# Antibody Fv variants against the bacterial ATP synthase epsilon chain

A tyrosine on a β-strand was the most distinctive residue of this site on the bacterial ATP synthase epsilon chain, the only aromatic side chain on a surface of aliphatic, polar and acidic residues. All structures described here were computed, and all binding outcomes were predicted from them rather than measured.

Target sequence: MKLSLHILTPDKEVLKEEVDEVLVPTVNGELGILPNHVSLLTQIQPGELITINSGKRNSYAITGGYLEVNNNQVNVLGDYAIRSEDIEISKAEEAKKKAEAMMKDKESVENFAEIEAQLRRSLLELKVAQRRRRPQ

Starting Fv: VH: QITLKESGPTLVKPTQTLTLTCTFSGFSLSTFRIGVSWIRQPPGKALEWLASIIATDFKLNNPSLKSRLTVTKDTSKNQVVLTMTNMDPVDTATYYCARMPLDRDYPLRLTIWGQGTLVTVSS VL: DIQMTQSPSSLSTSVGDRVTITCRASQDIYNNLAWYQQKPGKAPKLLIYAADNLESGVASRFSGSGSGTDFTFTISSLQPEDVATYFCQQSGNGTHTFGQGTKLEIK

Predicted structure:
Amino acid sequence: MKLSLHILTPDKEVLKEEVDEVLVPTVNGELGILPNHVSLLTQIQPGELITINSGKRNSYAITGGYLEVNNNQVNVLGDYAIRSEDIEISKAEEAKKKAEAMMKDKESVENFAEIEAQLRRSLLELKVAQRRRRPQ
Amino acid sequence: QITLKESGPTLVKPTQTLTLTCTFSGFSLSTFRIGVSWIRQPPGKALEWLASIIATDFKLNNPSLKSRLTVTKDTSKNQVVLTMTNMDPVDTATYYCARMPLDRDYPLRLTIWGQGTLVTVSS
Amino acid sequence: DIQMTQSPSSLSTSVGDRVTITCRASQDIYNNLAWYQQKPGKAPKLLIYAADNLESGVASRFSGSGSGTDFTFTISSLQPEDVATYFCQQSGNGTHTFGQGTKLEIK
């Protein structure tokens, strides 16, 4: 008895797998989804999404979005999602520095919300990637 | 310009099944962060949510009406259909459909409503 | 099952007065609360979402505040066109529950 998990972004399907459990960051803390969970639609906080399948844990950086749960189907509708192992730390550091520099120059920032979102993404990626280096 | 319009019968007899169609334009349910909700309002009374459906085909029904409600979509026709079984005079109400975006940092909200259609349940 | 208790049920006041309407949720809904205005014979119009965010095109005299279970809607200076019924709505778990409404009238 497993969950059917889809992690979706506007650009692509990030993951489609059957898993035993999904741990999702929500406004009320980490929510654990197991088979036969009640139906639910709720907002995801930026953070680390964790899948557990046959004892193996996998981690994803999710910048926010919605969680749908119904009849063992779990859809994560994220704005951005990346598996922790795919995070390129040097690129995330470069993107962070670029976004910080653009936010400092307030005369030139026309799309401040987009730049803030980029900074938030980079910070989350670095946090998730650093956690992977420190097992447990 | 975003619009929604409810269509269907305006008079239904007790025990019959009501079928209402919401036809919309200016947005599509092919965009995974969009939904449509059905809400009713008995004359002079509060709004009551009935059901929601989103582009992923995820559906959620008001639990007090759970066995009576079916909601489906036809993305190619820009339509959502509500079916409500075993109508009773207490179900007399204005029925609305409304656009429900799933914005990242904002709670679910009903941004644009149809004009509504009055459905009377009477012998 | 989340219930919303809205008060007062009706209010009669003067143009220029400050109006305050409250909603209480039966459980913590964080900021998942919206406020709607409904004029007779019309569909509701969204005014405030996420407890305190003004919807685009809505006059700045409307505001909202609160989180958790207690929420407040305010009209800073009542105008004649604000005569309507006002509803709160929660969406904390994907369901929607509306308050019973507050009928606002001018003396």

Binder residues carry the prefix H: (heavy chain) or L: (light chain), while target residues, such as that tyrosine, Y66, have none. Numbering is sequential along each chain and follows no antibody scheme. Each variant was made from, and compared with, the working design, meaning the best design up to that point.

## CDR-H3 and its surroundings

The H:L102F form of the binder was predicted to grip the target far less tightly. In CDR-H3, H:L102 had rested against Y66, and with phenylalanine there the complex could not be modelled reliably. The larger, more rigid ring may have fitted poorly among the starting residues, though no dependable structure was available to show this. The starting design was retained.

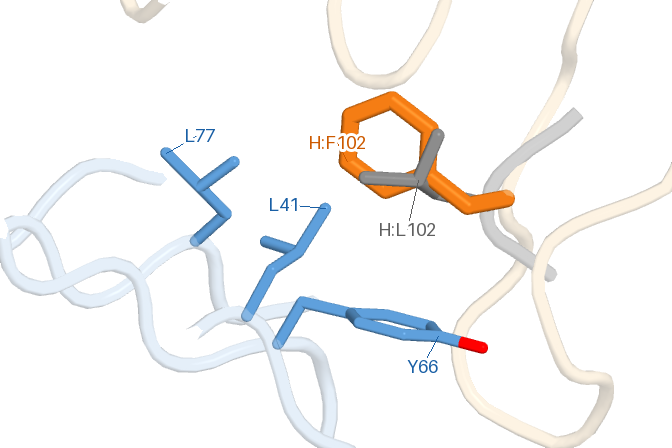
H:L102F, with the old side chain in gray, the new one in orange and target residues L41, Y66 and L77 in blue. The close-ups each come from a single predicted structure, whose polar contacts are dashed; the discussion ignores those that don't recur across predictions.

For H:F58K with H:L108Y, the computed verdict was a large loss. H:F58 in CDR-H2 had lain across L41, E68, V69 and N70, while H:L108 in CDR-H3 had touched L41 and Y66. The variant had no trustworthy placement on the target. Exchanging a flat ring for a flexible cation could have cost packing, and tyrosine could have crowded the space left by leucine, but the effects were not separable. Neither change was kept.

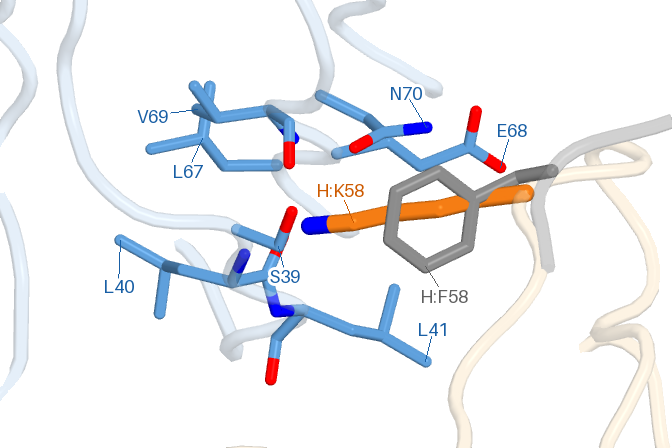
H:F58K, with the variant laid onto the earlier design's pose, near target residues including L41, E68, V69 and N70.

It seemed from the prediction that H:Y106G left affinity for the target higher. This CDR-H3 residue had hydrogen-bonded to Y66 through its backbone, and glycine preserved that bond. Elsewhere, the bond from H:R33 to the L77 backbone disappeared, as did that from the H:D103 backbone to Y66, so the contacts did not explain the gain. Shedding a ring with no steady packing partner may have let the loop settle more easily. H:Y106G entered the working design.

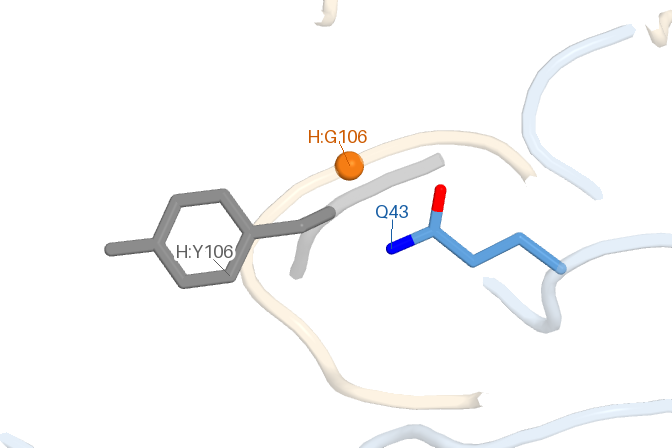
H:Y106G, shown with target residue Q43.

## Around E68 and L77

With H:A55H, the modelled binder held the target more tightly. The CDR-H2 alanine had made no lasting contact, whereas histidine just reached L77. In addition, H:F32 extended its packing to L8, and H:R33 recovered its hydrogen bond to the L77 backbone. Since the histidine's own contact was so light, the benefit may have come partly from better seating of CDR-H1. The change was carried forward.

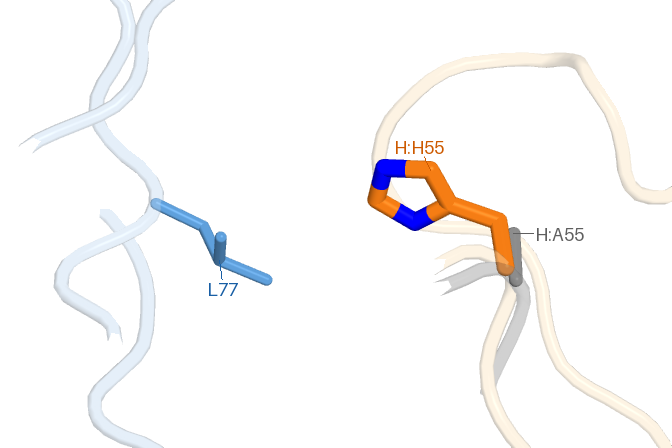
H:A55H beside target residue L77.

The pairing of H:F32I and H:R104F was scored as a large predicted loss. H:F32 in CDR-H1 had covered L8, T9, P10 and L77. H:R104 in CDR-H3 had leaned on D79 and formed a salt bridge with it, while its backbone bonded to Q43. No credible complex emerged for the variant. Isoleucine lacks a broad aromatic face and phenylalanine cannot form a salt bridge, so either change could have been responsible. Both were dropped.

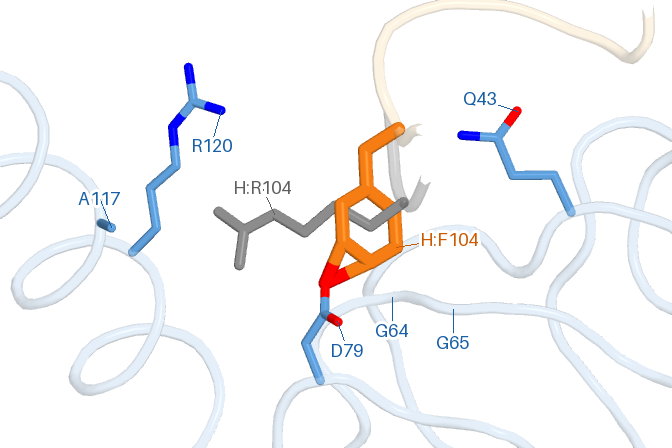
H:R104F among target residues Q43, G64, G65, D79, A117 and R120.

Together, H:F58L and L:G92S appeared to leave the computed affinity lower. Leucine kept the phenylalanine's contacts with L41, E68 and N70 but no longer reached V69, and H:L60 came to rest on L41. In CDR-L3, serine grazed L41 as well as T42, which glycine had already brushed. Reduced coverage by the smaller H:L58 was a plausible cause, although the loss of glycine's backbone freedom could also have mattered. The working design stayed as it was.

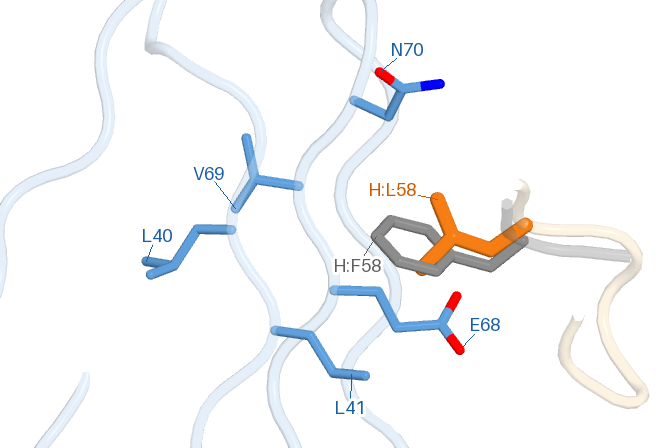
H:F58L with target residues L40, L41, E68, V69 and N70.

The H:T56Y form was expected to grip the target much less firmly. H:T56 in CDR-H2 had hydrogen-bonded to E68 while fitting against both E68 and L77. With tyrosine, the binder's position became uncertain. Tyrosine also bears a hydroxyl, but holds it much farther from the backbone, on a ring that was probably too large for this spot. Threonine was retained.

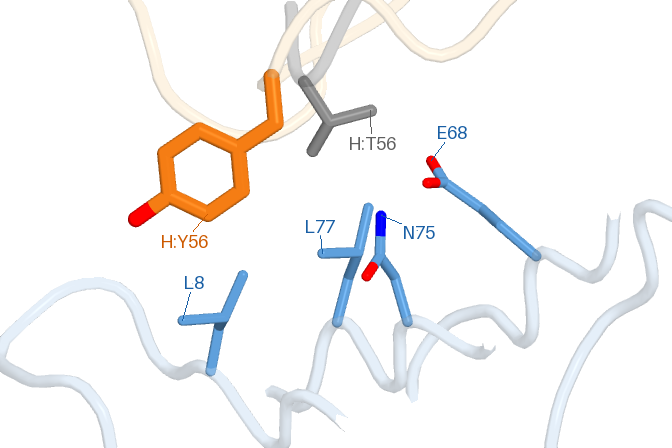
H:T56Y with target residues L8, E68, N75 and L77.

For H:T56L, the predicted verdict was a large loss. Leucine touched L8 but gave up the hydrogen bond to E68 and the packing against E68 and L77. H:F58 also left L41, and new contacts of H:H55 with L77 and H:L60 with L41 did not compensate. Taken with the tyrosine result, this suggested that the position needed a side chain both compact and polar. The change was discarded.

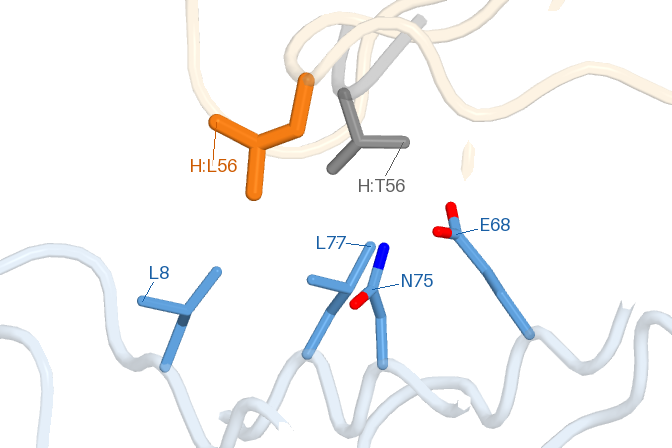
H:T56L with target residues L8, E68, N75 and L77.

## CDR-H1 and CDR-H3

H:F32L seemed to leave the modelled affinity far lower. Where phenylalanine had spanned L8, T9, P10 and L77, leucine made no persistent contact, and H:T56 stopped packing against E68. H:L60 met S39 and the L:G92 backbone bonded to N28, without making up the difference. Hydrophobicity alone was apparently insufficient at H:32, where the reach and flat face of a ring seemed to matter. The variant was set aside.

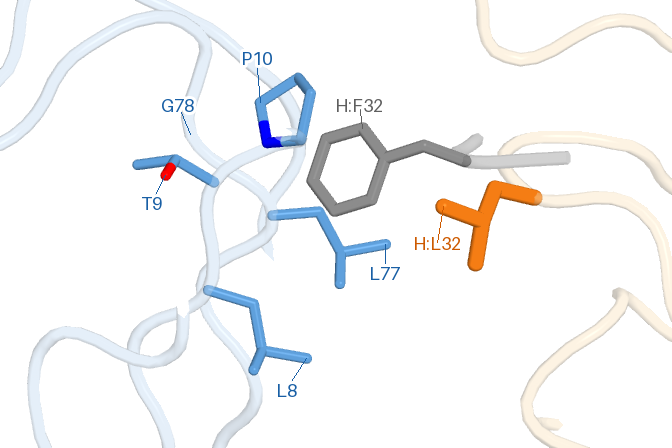
H:F32L with target residues L8, T9, P10, L77 and G78.

The form carrying H:D105A and H:L108Y was predicted to hold the target less tightly. H:D105 had only skimmed Q43, and alanine had no stable partner. H:Y108 stayed against L41 and hydrogen-bonded to its backbone, but lost the leucine's contact with Y66, which H:R33 and H:P107 now touched. Meanwhile, H:R104 ceased packing against D79, L:Y30 left V27, and the backbone bond between L:N93 and L41 broke. The new hydrogen bond thus seemed to come at the expense of other contacts, including those of the light chain. Neither change was isolated, and neither was kept.

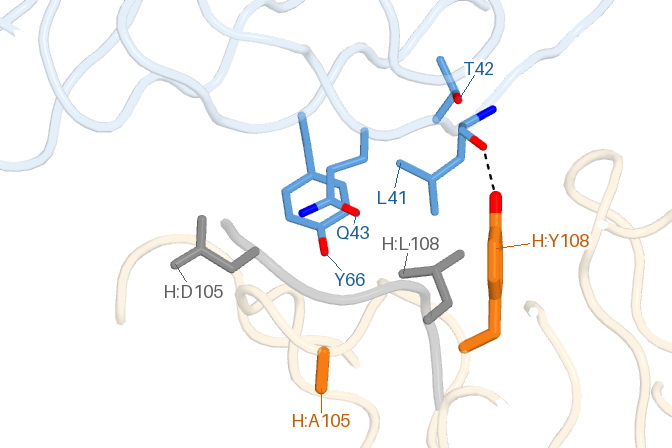
H:L108Y and H:D105A with target residues L41, T42, Q43 and Y66.

H:F32Y combined with H:L102F was scored as a predicted gain. H:Y32 preserved the ring's packing against L8, T9, P10 and L77 and added hydrogen bonds to the backbone of L8 and G78, as a tyrosine hydroxyl is suited to do. H:F102 kept the contact with Y66 and also reached L77. Around them, H:R33 settled against G65 and H:H55 against L77, and the backbone bond to Y66 passed from H:G106 to H:L108. H:F58 lost V69, and H:R104 lost its salt bridge with D79.

H:L102F alone had been strongly unfavorable in the starting design, so its effect may have depended on H:Y32 or on the previously adopted H:H55 and H:G106. H:F32Y was not tested alone, so the gain could be assigned only to the pair. Both changes joined the working design.

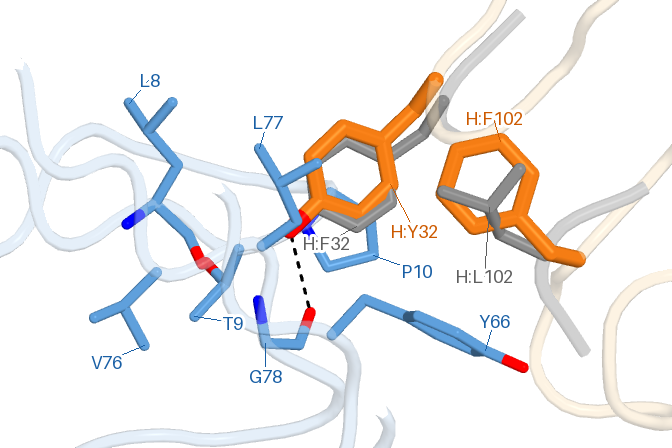
H:F32Y and H:L102F with target residues L8, T9, P10, Y66, V76, L77 and G78.

## The L77 to D79 segment and the heavy-chain loops

The prediction suggested that H:H55I left affinity much lower. Histidine had by then been lying against L77, and the isoleucine variant yielded no reliable bound arrangement. Although an aliphatic group is ordinarily a good partner for leucine, isoleucine's branched shape may not have suited a space occupied by a small, flat ring. Histidine stayed.

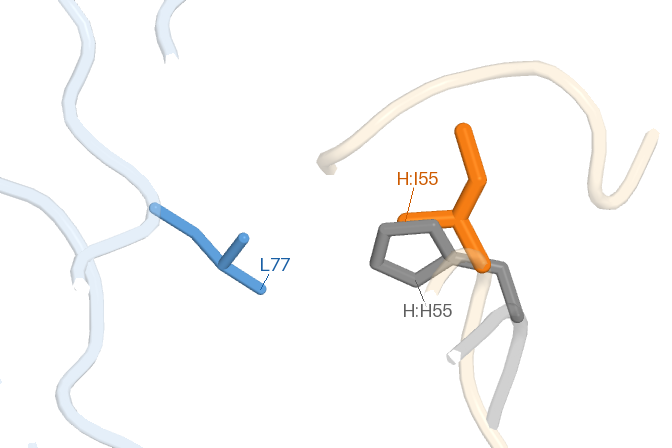
H:H55I beside target residue L77.

In its H:Y32R form, the binder had a far weaker computed grip. Tyrosine had supplied both packing across L8, T9, P10 and L77 and hydrogen bonds to the target backbone, and with arginine no well-defined complex was obtained. Arginine can donate hydrogen bonds, but its flexible, charged side chain was presumably a poor match for this largely nonpolar patch. As with leucine, the result pointed to a need for an aromatic ring, and tyrosine was kept.

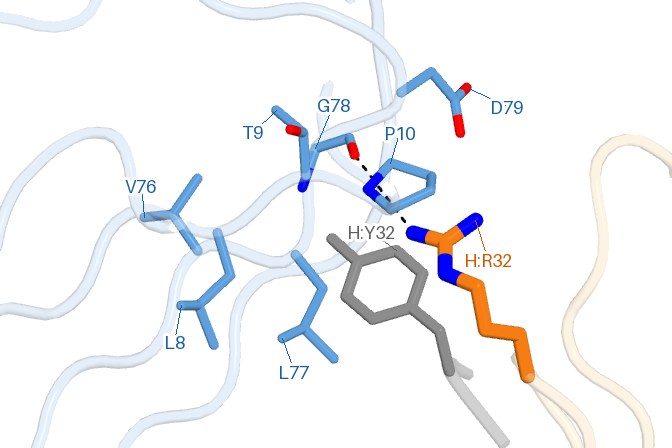
H:Y32R with target residues L8, T9, P10, V76, L77, G78 and D79.

The modelled verdict on H:D103S was a large loss. H:D103 in CDR-H3 had no sustained contact with the target in the working design, yet the serine variant could not be placed with confidence. The contacts offered no explanation, though the aspartate might have helped to hold the loop's shape. The change was rejected.

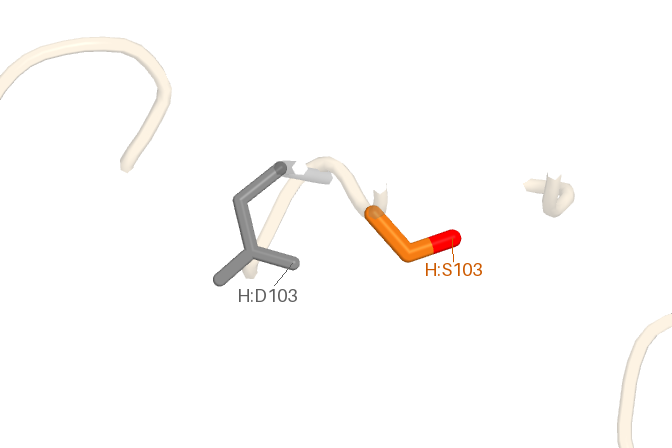
H:D103S, with no target residue near enough to be drawn.

H:H55Y appeared to leave the expected affinity far lower. In place of the histidine's packing against L77, there was no dependable complex to examine. Tyrosine is aromatic and polar like histidine, but longer. Because alanine had been tolerated earlier and isoleucine had fared poorly, limited room was a reasonable inference, with histidine just fitting. The working design was unchanged.

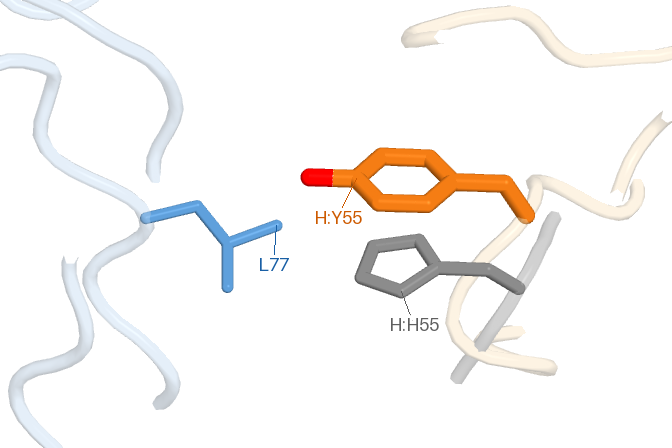
H:H55Y beside target residue L77.

The H:R33H form was predicted to grip the target far less tightly. H:R33 in CDR-H1 had lain along G65 and L77, hydrogen-bonded to the backbone of L77 and G78, and formed a salt bridge with D79. Histidine kept only the bond to L77. H:Y32 also lost its packing against L8 and H:H55 its packing against L77, although backbone bonds from H:G106 to Y66 and from L:N93 to L41 returned. Shorter and mostly uncharged, histidine probably could not replace arginine's reach or its pairing with D79. Arginine was retained.

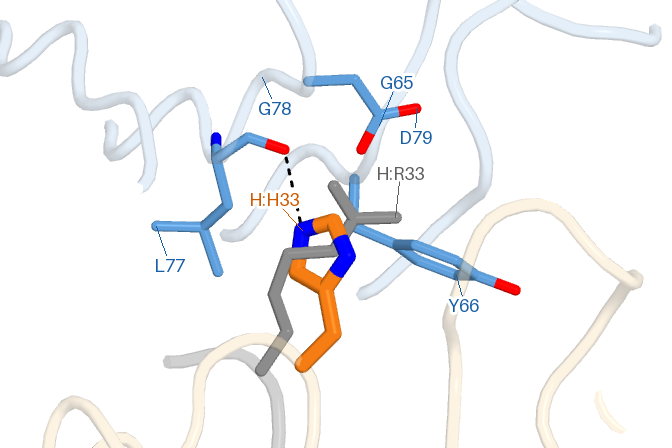
H:R33H with target residues G65, Y66, L77, G78 and D79.

## The interface as a whole

The best design overall carried H:F32Y, H:A55H, H:L102F and H:Y106G, with the light chain unchanged. It was predicted to bind far better than the starting Fv, and its interface was modelled with confidence.

Final Fv: VH: QITLKESGPTLVKPTQTLTLTCTFSGFSLSTYRIGVSWIRQPPGKALEWLASIIHTDFKLNNPSLKSRLTVTKDTSKNQVVLTMTNMDPVDTATYYCARMPFDRDGPLRLTIWGQGTLVTVSS VL: DIQMTQSPSSLSTSVGDRVTITCRASQDIYNNLAWYQQKPGKAPKLLIYAADNLESGVASRFSGSGSGTDFTFTISSLQPEDVATYFCQQSGNGTHTFGQGTKLEIK

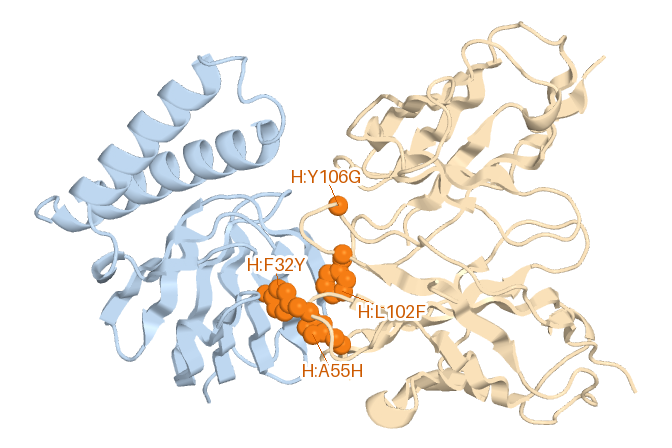
The whole final complex, with the target in pale blue, the binder in pale orange and the side chains that differ from the start as orange spheres.

The predictions favored a binder whose heavy-chain loops converged on L77 and bonded to the nearby target backbone. In CDR-H1, this meant an aromatic ring at H:32, tyrosine in the best design, and a long cationic arginine at H:33 to reach D79. In CDR-H2, they favored histidine at H:55, a compact hydrogen-bonding threonine at H:56 facing E68, and phenylalanine at H:58 over L41 and N70. In CDR-H3, they favored glycine at H:106, aspartate at H:103 despite its lack of contact, and nonpolar side chains at H:102 and H:108 against Y66. H:R104 bonded to the D79 backbone, and L:Y30 added packing against V27. The evidence for H:58, H:104 and H:108 came only from paired changes, and phenylalanine at H:102 succeeded only alongside the other adopted changes.

The predictions disfavored aliphatic or charged replacements for the ring at H:32, β-branched or longer side chains at H:55, bulk at H:56, histidine at H:33 and serine at H:103.